# Antibody Fv design against a bacterial toxin

The target was the toxin component of a bacterial toxin-antitoxin system, or possibly one domain of it. The site spanned several strands and neighbouring loops, plus a helix near the C-terminus.

Target sequence: MEFEFDSNKSAINKTKHGIDFIEAQKLWTDVNRIEISARTEDEARFLVIAKIADKHWSGVITYRNDKIRIISVRRSRNEEVKIYES

Starting Fv: VH: EVQLVESGPALVKPTQTLTLTCSFSGFSLSTKLLVISWIRQPPGKALEWLALIRIFGDVTYITYSSSLKTRLTISKDTSKSQVVLTMTNMDPVDTATYYCARNSNAKGITEPEFDLWGRGTLVTVSS VL: QPVLTQPPSASGTPGQRVTISCSGSSSNIGFHDVSWYQQVPGTAPKLLIYGNNKRASGVPDRFSGSKSATSASLAISGLQSEDEADYYCAAFDHSGGADIVFGGGTKLTVL

Co-folded model of the target and the binder:
């Protein structure tokens, strides 16, 4: 499983949300992670809901060049946590 | 026990719109996640996935087959415990048995695991 | 040009081991889990294997699945006459969007 991302966006994400896209790769170690297709017209995007330790995170990703491209990551909203725990 | 039953017309004329209903029982959408796909099979041919709807309470997520997305609409009717598929501009090549199926793993589209299938409904498209 | 390629037919005699292949690409089997389905003629498909190698409830342990690189394999050991059916692999494919794709199916004949 290989990842790619924009390094500037990763640094901004760390400042804004407390996680960079290197640490966010840990979401894919969660065997209970949920991946939901987002409605788009151009490039398919997915919302990944998973845990790192006791915290729920939601990442927006796409598949590009057979890699997981991480676009953004934030703490999960309450409705996303409910979906994960259901 | 969760059960799925497909219903719809047996015969459709070319250019008409097909509406299929998947009725489910033994399950409450207000408290539990349900993931339903529509899958078809032309006589003597392979299975083809059409669309998926993920339902938790009033929240839904929908994915359509990339090749058929302009012809497909999937929705829910919570009060009737139903999922509805609409397919526009039917053609004789769309003749198939149409199944609804549940994905038992609630992880969504990247892990297909269709553990419960309806019996299917044959739709013939003929002039 | 099916996204997942299976041999159209396979055969064996009772007691033998038969394998059915499913060939894909890096955008499907190479990246995502495979599931397998059995379809007895005139009936709906039945889940056999999910998560590449996990048996569904009620499936005998003579059915097994494996995956290597961009290919998956279903193995049936101790072949029985009731195993005569069509077999389909399935996986998620991200090359053209977000699609679940099935293989073309393999008709297994027990001789």
């Amino acid at each position: 499983m290989e990842f790619e991302f924009d390094s500037n966006k990763s640094a901004i994400n760390k400042t804004k949300h407390g996680i960079d896209f290197i640490e966010a790769q840990k979401l894919w170690t969660d065997v209970n992670r949920i991946e939901i297709s987002a409605r788009t017209e151009d490039e398919a995007r997915f919302l990944v809901i998973a845990k790192i330790a006791d915290k729920h995170w939601s990442g927006v990703i796409t598949y590009r060049n057979d890699k997981i491209r991480i676009i953004s990551v934030r703490r999960s909203r309450n409705e996303e946590v409910k979906i994960y725990e259901s | 026990e969760v059960q799925l039953v497909e219903s719809g017309p047996a015969l459709v004329k070319p250019t008409q719109t097909l509406t299929l209903t998947c009725s489910f029982s033994g399950f409450s959408l207000s408290t539990k996640l349900l993931v339903i796909s529509w899958i078809r099979q032309p006589p003597g041919k392979a299975l083809e996935w059409l669309a998926l709807i993920r339902i938790f309470g009033d929240v839904t997520y929908i994915t359509y087959s990339s090749s058929l997305k302009t012809r497909l609409t999937i929705s829910k009717d919570t009060s009737k415990s139903q999922v509805v598929l609409t397919m526009t501009n039917m053609d004789p090549v769309d003749t198939a048995t149409y199944y609804c199926a549940r994905n038992s793993n609630a992880k969504g589209i990247t892990e297909p695991e269709f553990d419960l299938w309806g019996r299917g409904t044959l739709v013939t498209v003929s002039s | 040009q099916p996204v997942l390629t299976q041999p159209p037919s396979a055969s064996g005699t009772p007691g033998q081991r038969v394998t059915i292949s499913c060939s894909g690409s890096s955008s499907n089997i190479g990246f995502h889990d495979v599931s397998w389905y059995q379809q007895v003629p005139g009936t709906a498909p039945k889940l056999l294997i999910y998560g590449n190698n996990k048996r569904a409830s009620g499936v005998p342990d003579r059915f097994s699945g494996s995956k290597s690189a961009t290919s998956a394999s279903l193995a049936i050991s101790g072949l029985q006459s009731e195993d005569e059916a069509d077999y389909y692999c399935a996986a998620f494919d991200h090359s053209g969007g977000a699609d679940i794709v099935f293989g073309g199916g393999t008709k297994l004949t027990v001789l």

Binder residues carry the prefix HC (heavy chain) or LC (light chain), and unprefixed residues belong to the target. Numbering is sequential along each chain and follows no antibody scheme. All structures and outcomes were computed predictions of the interface, not measurements. Each candidate was built on the current lead, initially the starting Fv.

## 1. LC A98R

LC A98R, in CDR-L3, was predicted to be severely damaging and was dropped. The alanine had rested against F46, whereas the arginine candidate could not be placed reliably on the target. A long, charged side chain probably suited this hydrophobic spot poorly.

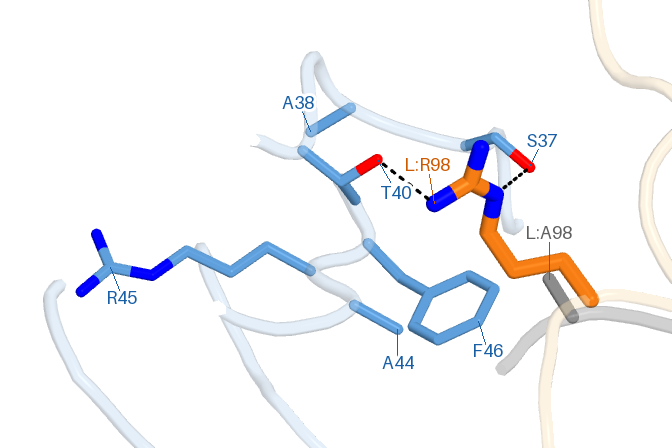
LC A98R is shown with the old side chain in gray, the new one in orange and target residues, including A44 and F46, in blue. These views use one predicted model apiece and draw its polar contacts as dashes; the text counts only contacts that most of the models share.

## 2. LC S26D

The modelled interaction was essentially unchanged by LC S26D in CDR-L1, which was not kept. Serine had touched D66 and hydrogen-bonded to it, while aspartate only grazed N65. That bond therefore seemed dispensable.

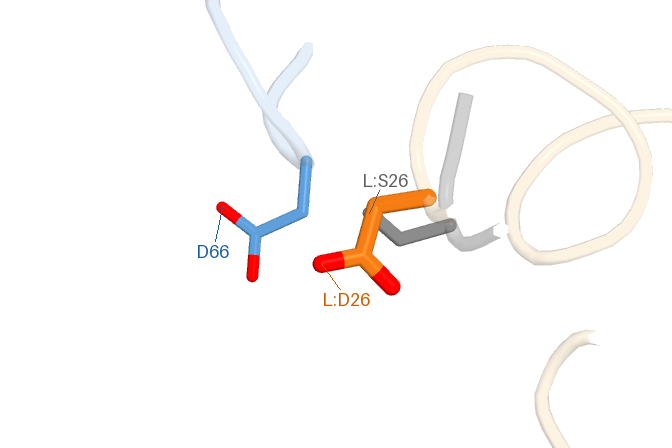
LC S26D is shown beside target D66.

## 3. HC T110R and LC S27K

Together, HC T110R in CDR-H3 and LC S27K in CDR-L1 were predicted to be tolerated but no better, so the current lead stayed. The arginine gave up threonine's packing on E35 and sat near the like-charged R33, and the lysine lost serine's faint contact with D66. HC K107 also lost its bond to the V31 backbone. The contacts did not explain why this cost so little.

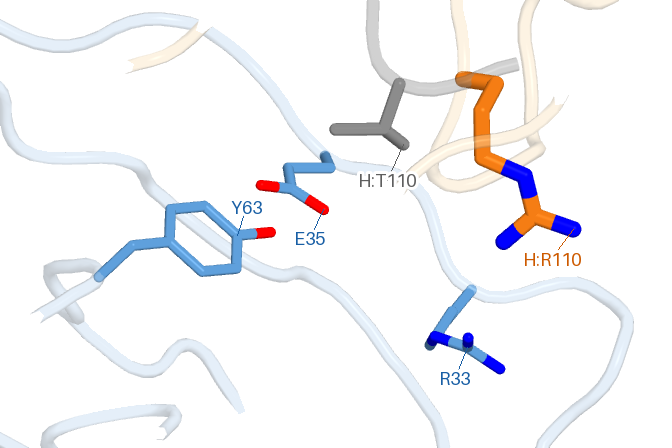
HC T110R is shown with target R33, E35 and Y63.

## 4. LC S26H and LC A98N

Pairing LC S26H with LC A98N was expected to hurt, and neither was retained. The original residues had engaged D66 and F46, respectively, but the new model was too uncertain to read contacts from. Either substitution could have been responsible.

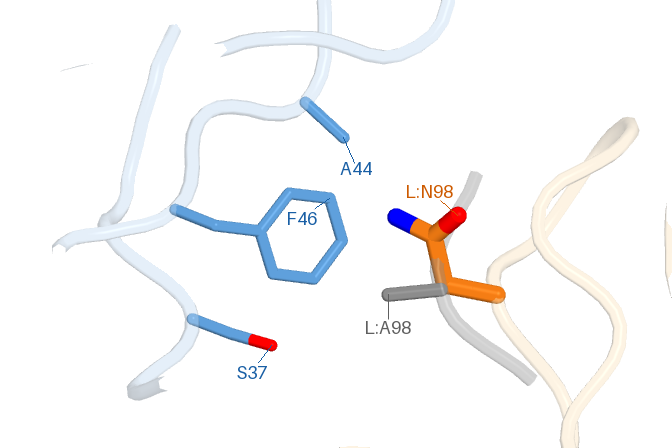
LC A98N is shown with target S37, A44 and F46.

## 5. HC K107M

HC K107M, in CDR-H3, was predicted to destabilize the complex and was discarded. Lysine had bonded to the V31 backbone, leaned on N32 and paired its own backbone with that of E35. Methionine gave no dependable binding geometry. It is similarly long but lacks the charged, hydrogen-donating tip, which suggested that the tip mattered.

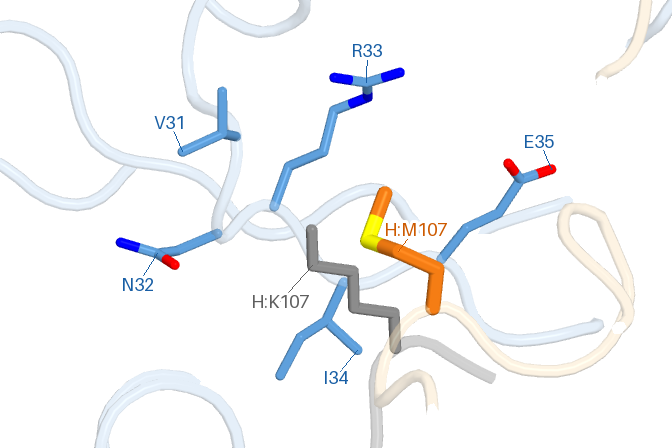
HC K107M is shown along target residues V31 to E35.

## 6. HC K107R and LC F31I

With HC K107R and the CDR-L1 substitution LC F31I, the modelled interaction got stronger, and this candidate became the current lead. Arginine kept the backbone pairing with E35, lay against N32 and I34, and bonded to the backbones of N32 and Y84 in place of V31. The isoleucine retained Y63 but exchanged M1 and I68 for D66 and K67.

Elsewhere, HC R54 gained a bond to the E35 backbone and HC I109 reached F46, while LC S26 lost its bond to D66. Arginine's broad guanidinium group may have helped by bridging the target's loop and helix, although neither substitution was tested alone.

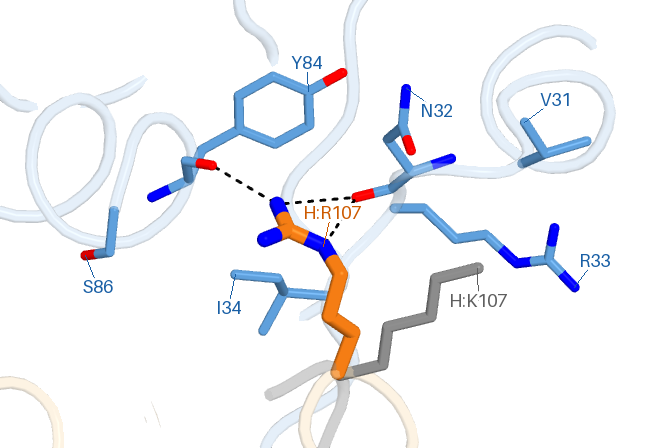
HC K107R is shown with target residues including V31, N32, I34 and Y84.

## 7. HC F56G

The modelled interaction got weaker with HC F56G in CDR-H2, so phenylalanine stayed. Its ring had covered I83, whereas glycine made no lasting contact. HC V59 picked up I83, but HC R54 lost its bond to E35. Lost hydrophobic packing and a floppier loop were both plausible causes.

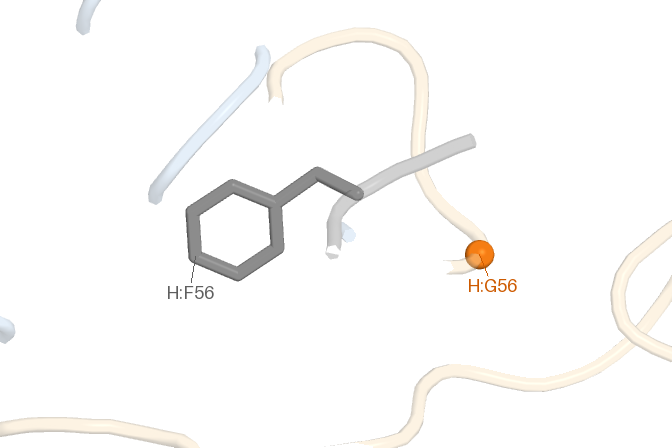
HC F56G is shown with the old binder laid onto the new pose and no target residue near enough to draw.

## 8. HC G108L

HC G108L, in CDR-H3, was predicted to be advantageous and was carried forward. Glycine had scarcely reached E35, while leucine packed against both R33 and E35. Neighbouring HC I109 gained backbone pairing with E35 and contact with I36, and HC T63 bonded to S37, although HC R54 lost its E35 bond. Charged residues have nonpolar stems, and leucine probably covered these while steadying the loop.

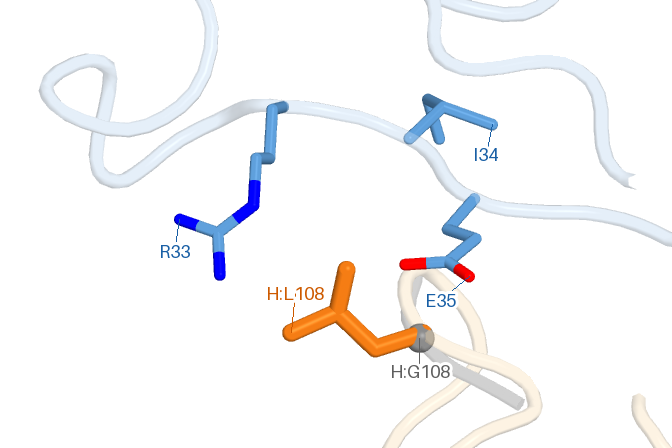
HC G108L is shown with target R33, I34 and E35.

## 9. LC F92E

LC F92E, in CDR-L3, was expected to hurt badly and was rejected. An aromatic contact with F46 gave way to a carboxylate near the negative E35. HC I109 also lost F46 and its backbone pairing with E35, and HC L108 lost R33. Charge repulsion likely compounded the loss of hydrophobic packing.

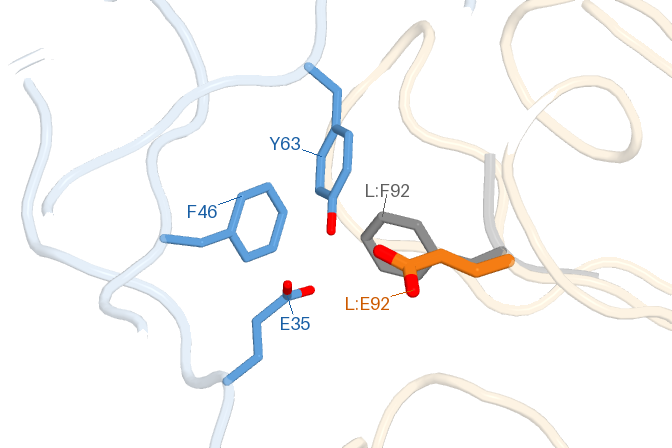
LC F92E is shown with target E35, F46 and Y63.

## 10. HC R54Q

The CDR-H2 substitution HC R54Q was predicted to stabilize the complex and joined the current lead. Arginine had by then only skimmed I34, I36, I83 and S86, whereas glutamine bonded to the E35 backbone and settled against I36. HC F56 shifted from S86 to I34 and I36, and HC T110 bonded to E35, though the bonds gained in candidate 8 were lost. The shorter, neutral amide apparently fitted this strand better.

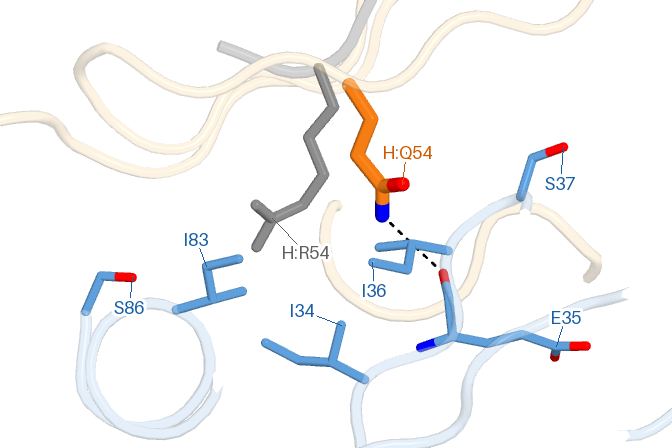
HC R54Q is shown with target I34 to S37, I83 and S86.

## 11. HC N103D

HC N103D, in CDR-H3, made no appreciable difference to the modelled interaction and was not adopted. Neither residue held a consistent contact with the target, which probably explained the tolerance. Small shifts elsewhere included HC T110 gaining F46 as LC A98 lost it.

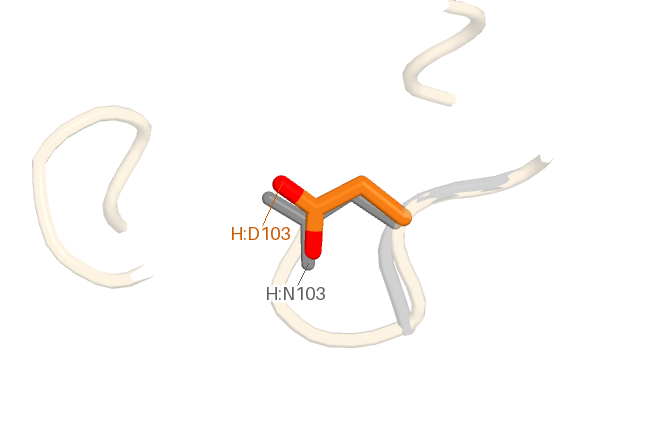
HC N103D is shown with no target residue close enough to draw.

## 12. HC Y61I, HC R107V, HC L108Q and LC A98I

Combining HC Y61I in CDR-H2 with HC R107V, HC L108Q and LC A98I was predicted to be highly damaging, and all were dropped. HC I61 held I36 but lost I83. HC V107 kept the backbone pairing with E35 but could not reproduce arginine's bonds to N32 and Y84. HC Q108 bonded to the V31 and R33 backbones, and LC I98 added A44 to its F46 contact. These gains evidently fell short, but no single substitution could be blamed.

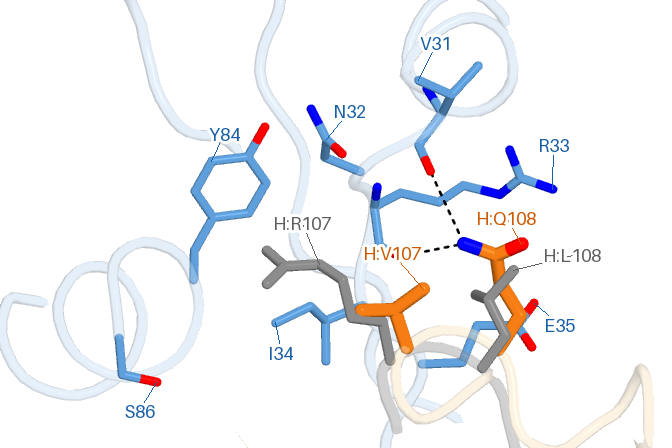
HC R107V and HC L108Q are shown with target V31 to E35, Y84 and S86.

## 13. HC V59A, HC T60S, HC E111R and LC I31F

The set of HC V59A, HC T60S, HC E111R and the reversion LC I31F was expected to help, and it became the current lead. In CDR-H2, neither HC A59 nor HC S60 engaged the target, and of their predecessors only valine had brushed I83. In CDR-H3, HC R111 replaced a noncontacting glutamate and sat near the positive R33. LC F31 touched the same residues as the isoleucine had.

These direct contacts did not explain the gain, which may have been indirect. HC L33 in CDR-H1 reached I34, HC Q54 added a bond to the S37 backbone, and HC F56 traded I34 and I36 for K82.

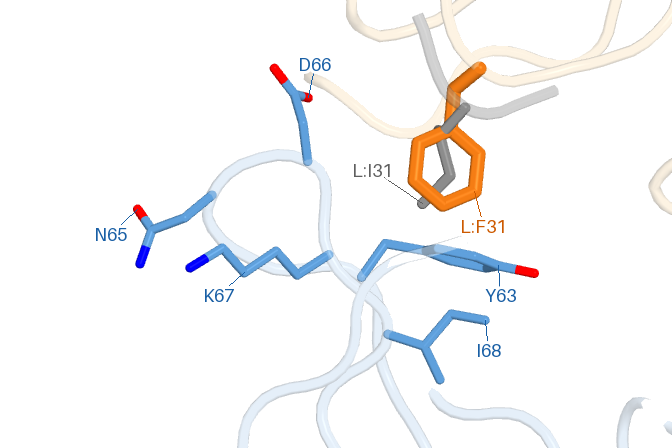
LC I31F is shown with target Y63 and N65 to I68.

## 14. HC T110Y

HC T110Y weakened the modelled interaction and was not kept. Threonine had bonded to E35 through both side chain and backbone while touching E35 and Y63. Tyrosine lay against F46 instead, and HC Q54 lost its hold on E35 and I36. The bulky ring probably disrupted the bonding around E35, which had been less developed when arginine was tolerated here in candidate 3.

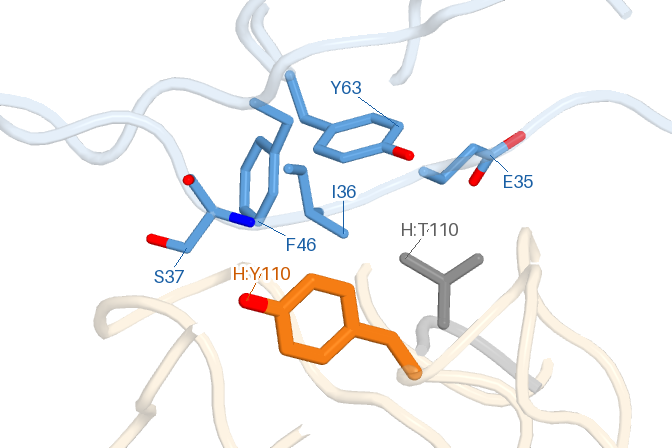
HC T110Y is shown with target E35 to S37, F46 and Y63.

## 15. HC R107Y

HC R107Y was predicted to destabilize the complex greatly, so arginine remained. Tyrosine preserved only the I34 contact, losing the bonds to N32 and Y84 and the backbone pairing with E35. HC L108 and HC I109 also let go of E35. A rigid ring seemed unable to replace a flexible, basic side chain in anchoring the loop.

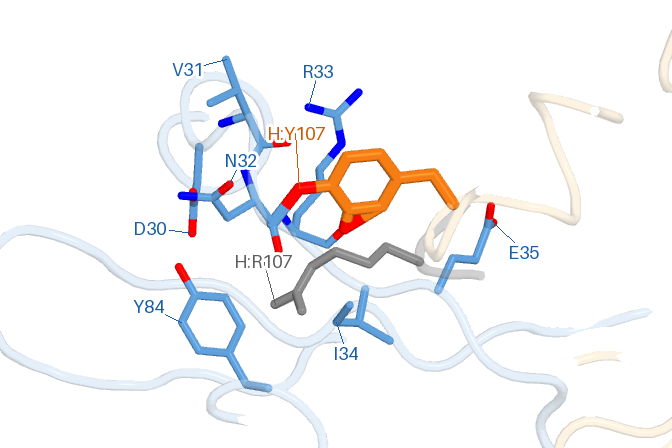
HC R107Y is shown with target D30 to E35 and Y84.

## 16. HC L108N, LC S26M, LC S27K and LC A98I

The modelled interaction got much weaker with HC L108N, LC S26M, LC S27K and LC A98I, and none was carried forward. HC N108 retained only a trace of leucine's packing on R33 and E35. LC M26 touched D66 without the hydrogen bond that serine had regained, LC K27 made no persistent contact, and LC I98 again added A44. Losing the leucine was a plausible cause, given candidate 8, but crowding near F46 could also have contributed.

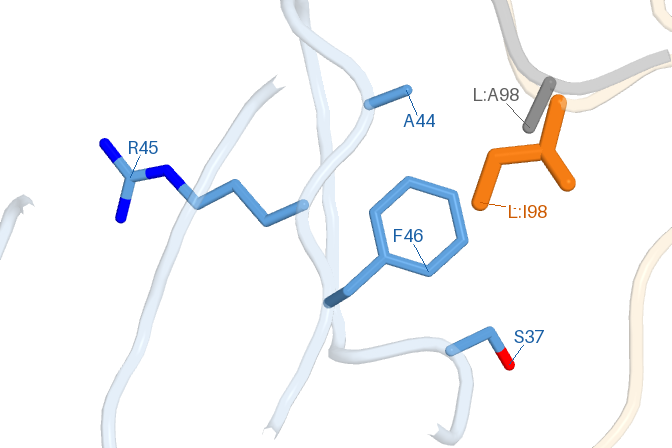
LC A98I is shown with target S37, A44, R45 and F46.

## 17. HC I109F

HC I109F, in CDR-H3, was predicted to be tolerated without benefit, leaving the current lead in place. Phenylalanine kept F46 and spread across E35, I36 and S37, but isoleucine's backbone bond to E35 disappeared. The wider packing may simply have offset that loss.

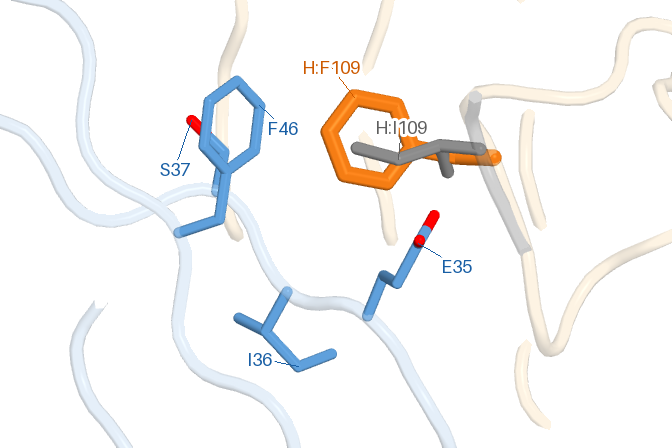
HC I109F is shown with target E35, I36, S37 and F46.

## 18. HC R107V, HC L108P, HC I109V and LC S27E

Together, HC R107V, HC L108P, HC I109V and LC S27E were expected to hurt severely and were discarded. HC V107 lost arginine's hydrogen bonds, HC P108 kept E35 but not R33, and the backbones of HC V109 and HC T110 no longer bonded to E35. LC E27 reached N65, while LC S26 lost its bond to D66. CDR-H3 had probably slipped out of register with the strand, though the individual effects could not be separated.

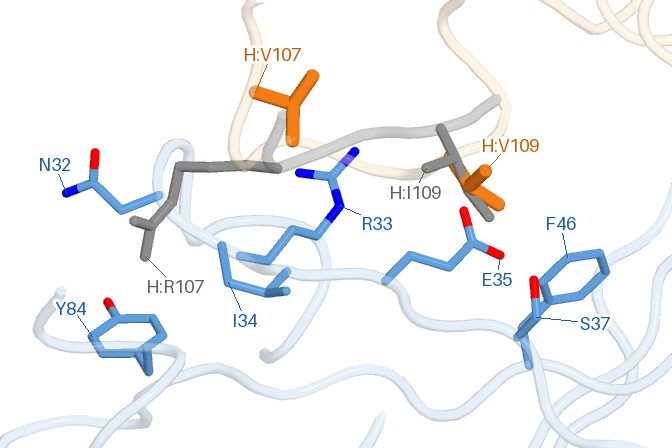
HC R107V and HC I109V are shown with target residues including N32 to E35, F46 and Y84.

## The resulting design

Candidate 13 was the best overall, with a confidently modelled interface and a far stronger predicted interaction than the starting Fv. It carried HC R54Q, HC V59A, HC T60S, HC K107R, HC G108L and HC E111R, with the light chain back at its original sequence.

Final Fv: VH: EVQLVESGPALVKPTQTLTLTCSFSGFSLSTKLLVISWIRQPPGKALEWLALIQIFGDASYITYSSSLKTRLTISKDTSKSQVVLTMTNMDPVDTATYYCARNSNARLITRPEFDLWGRGTLVTVSS VL: QPVLTQPPSASGTPGQRVTISCSGSSSNIGFHDVSWYQQVPGTAPKLLIYGNNKRASGVPDRFSGSKSATSASLAISGLQSEDEADYYCAAFDHSGGADIVFGGGTKLTVL

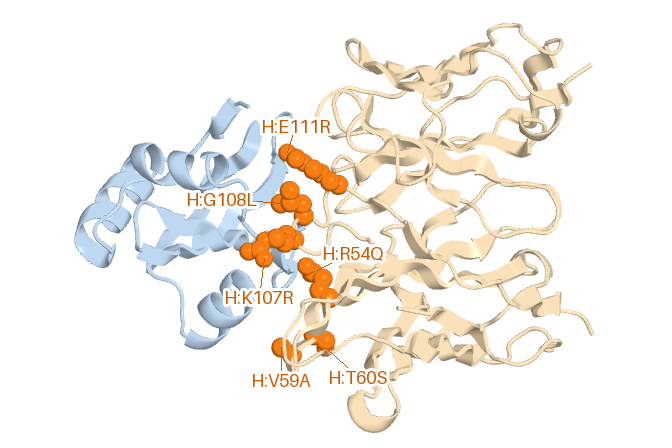
The whole final complex is shown with the target in pale blue, the binder in pale orange and side chains that differ from the start as orange spheres.

## What the predictions favored

The predictions favored a binder that hydrogen-bonded along the I34 to S37 strand, especially at E35, and flanked those bonds with hydrophobic packing. In CDR-H3, this meant a long, basic hydrogen-bond donor at HC 107, leucine at HC 108, isoleucine or phenylalanine at HC 109, and a small, polar threonine at HC 110. In CDR-H2, glutamine at HC 54 reached the strand's backbone, while aromatic rings at HC 56 and HC 61 covered I83. LC F92 and the small LC A98 covered F46, whereas the bond from LC S26 to D66 appeared optional.

The predictions disfavored charged side chains at LC 92 or LC 98, hydrophobic or aromatic ones at HC 107, tyrosine at HC 110 and removal of the HC 56 ring. Extra packing brought no predicted gain when it came at the expense of the HC I109 or HC T110 bonds to E35 in single substitutions at those positions.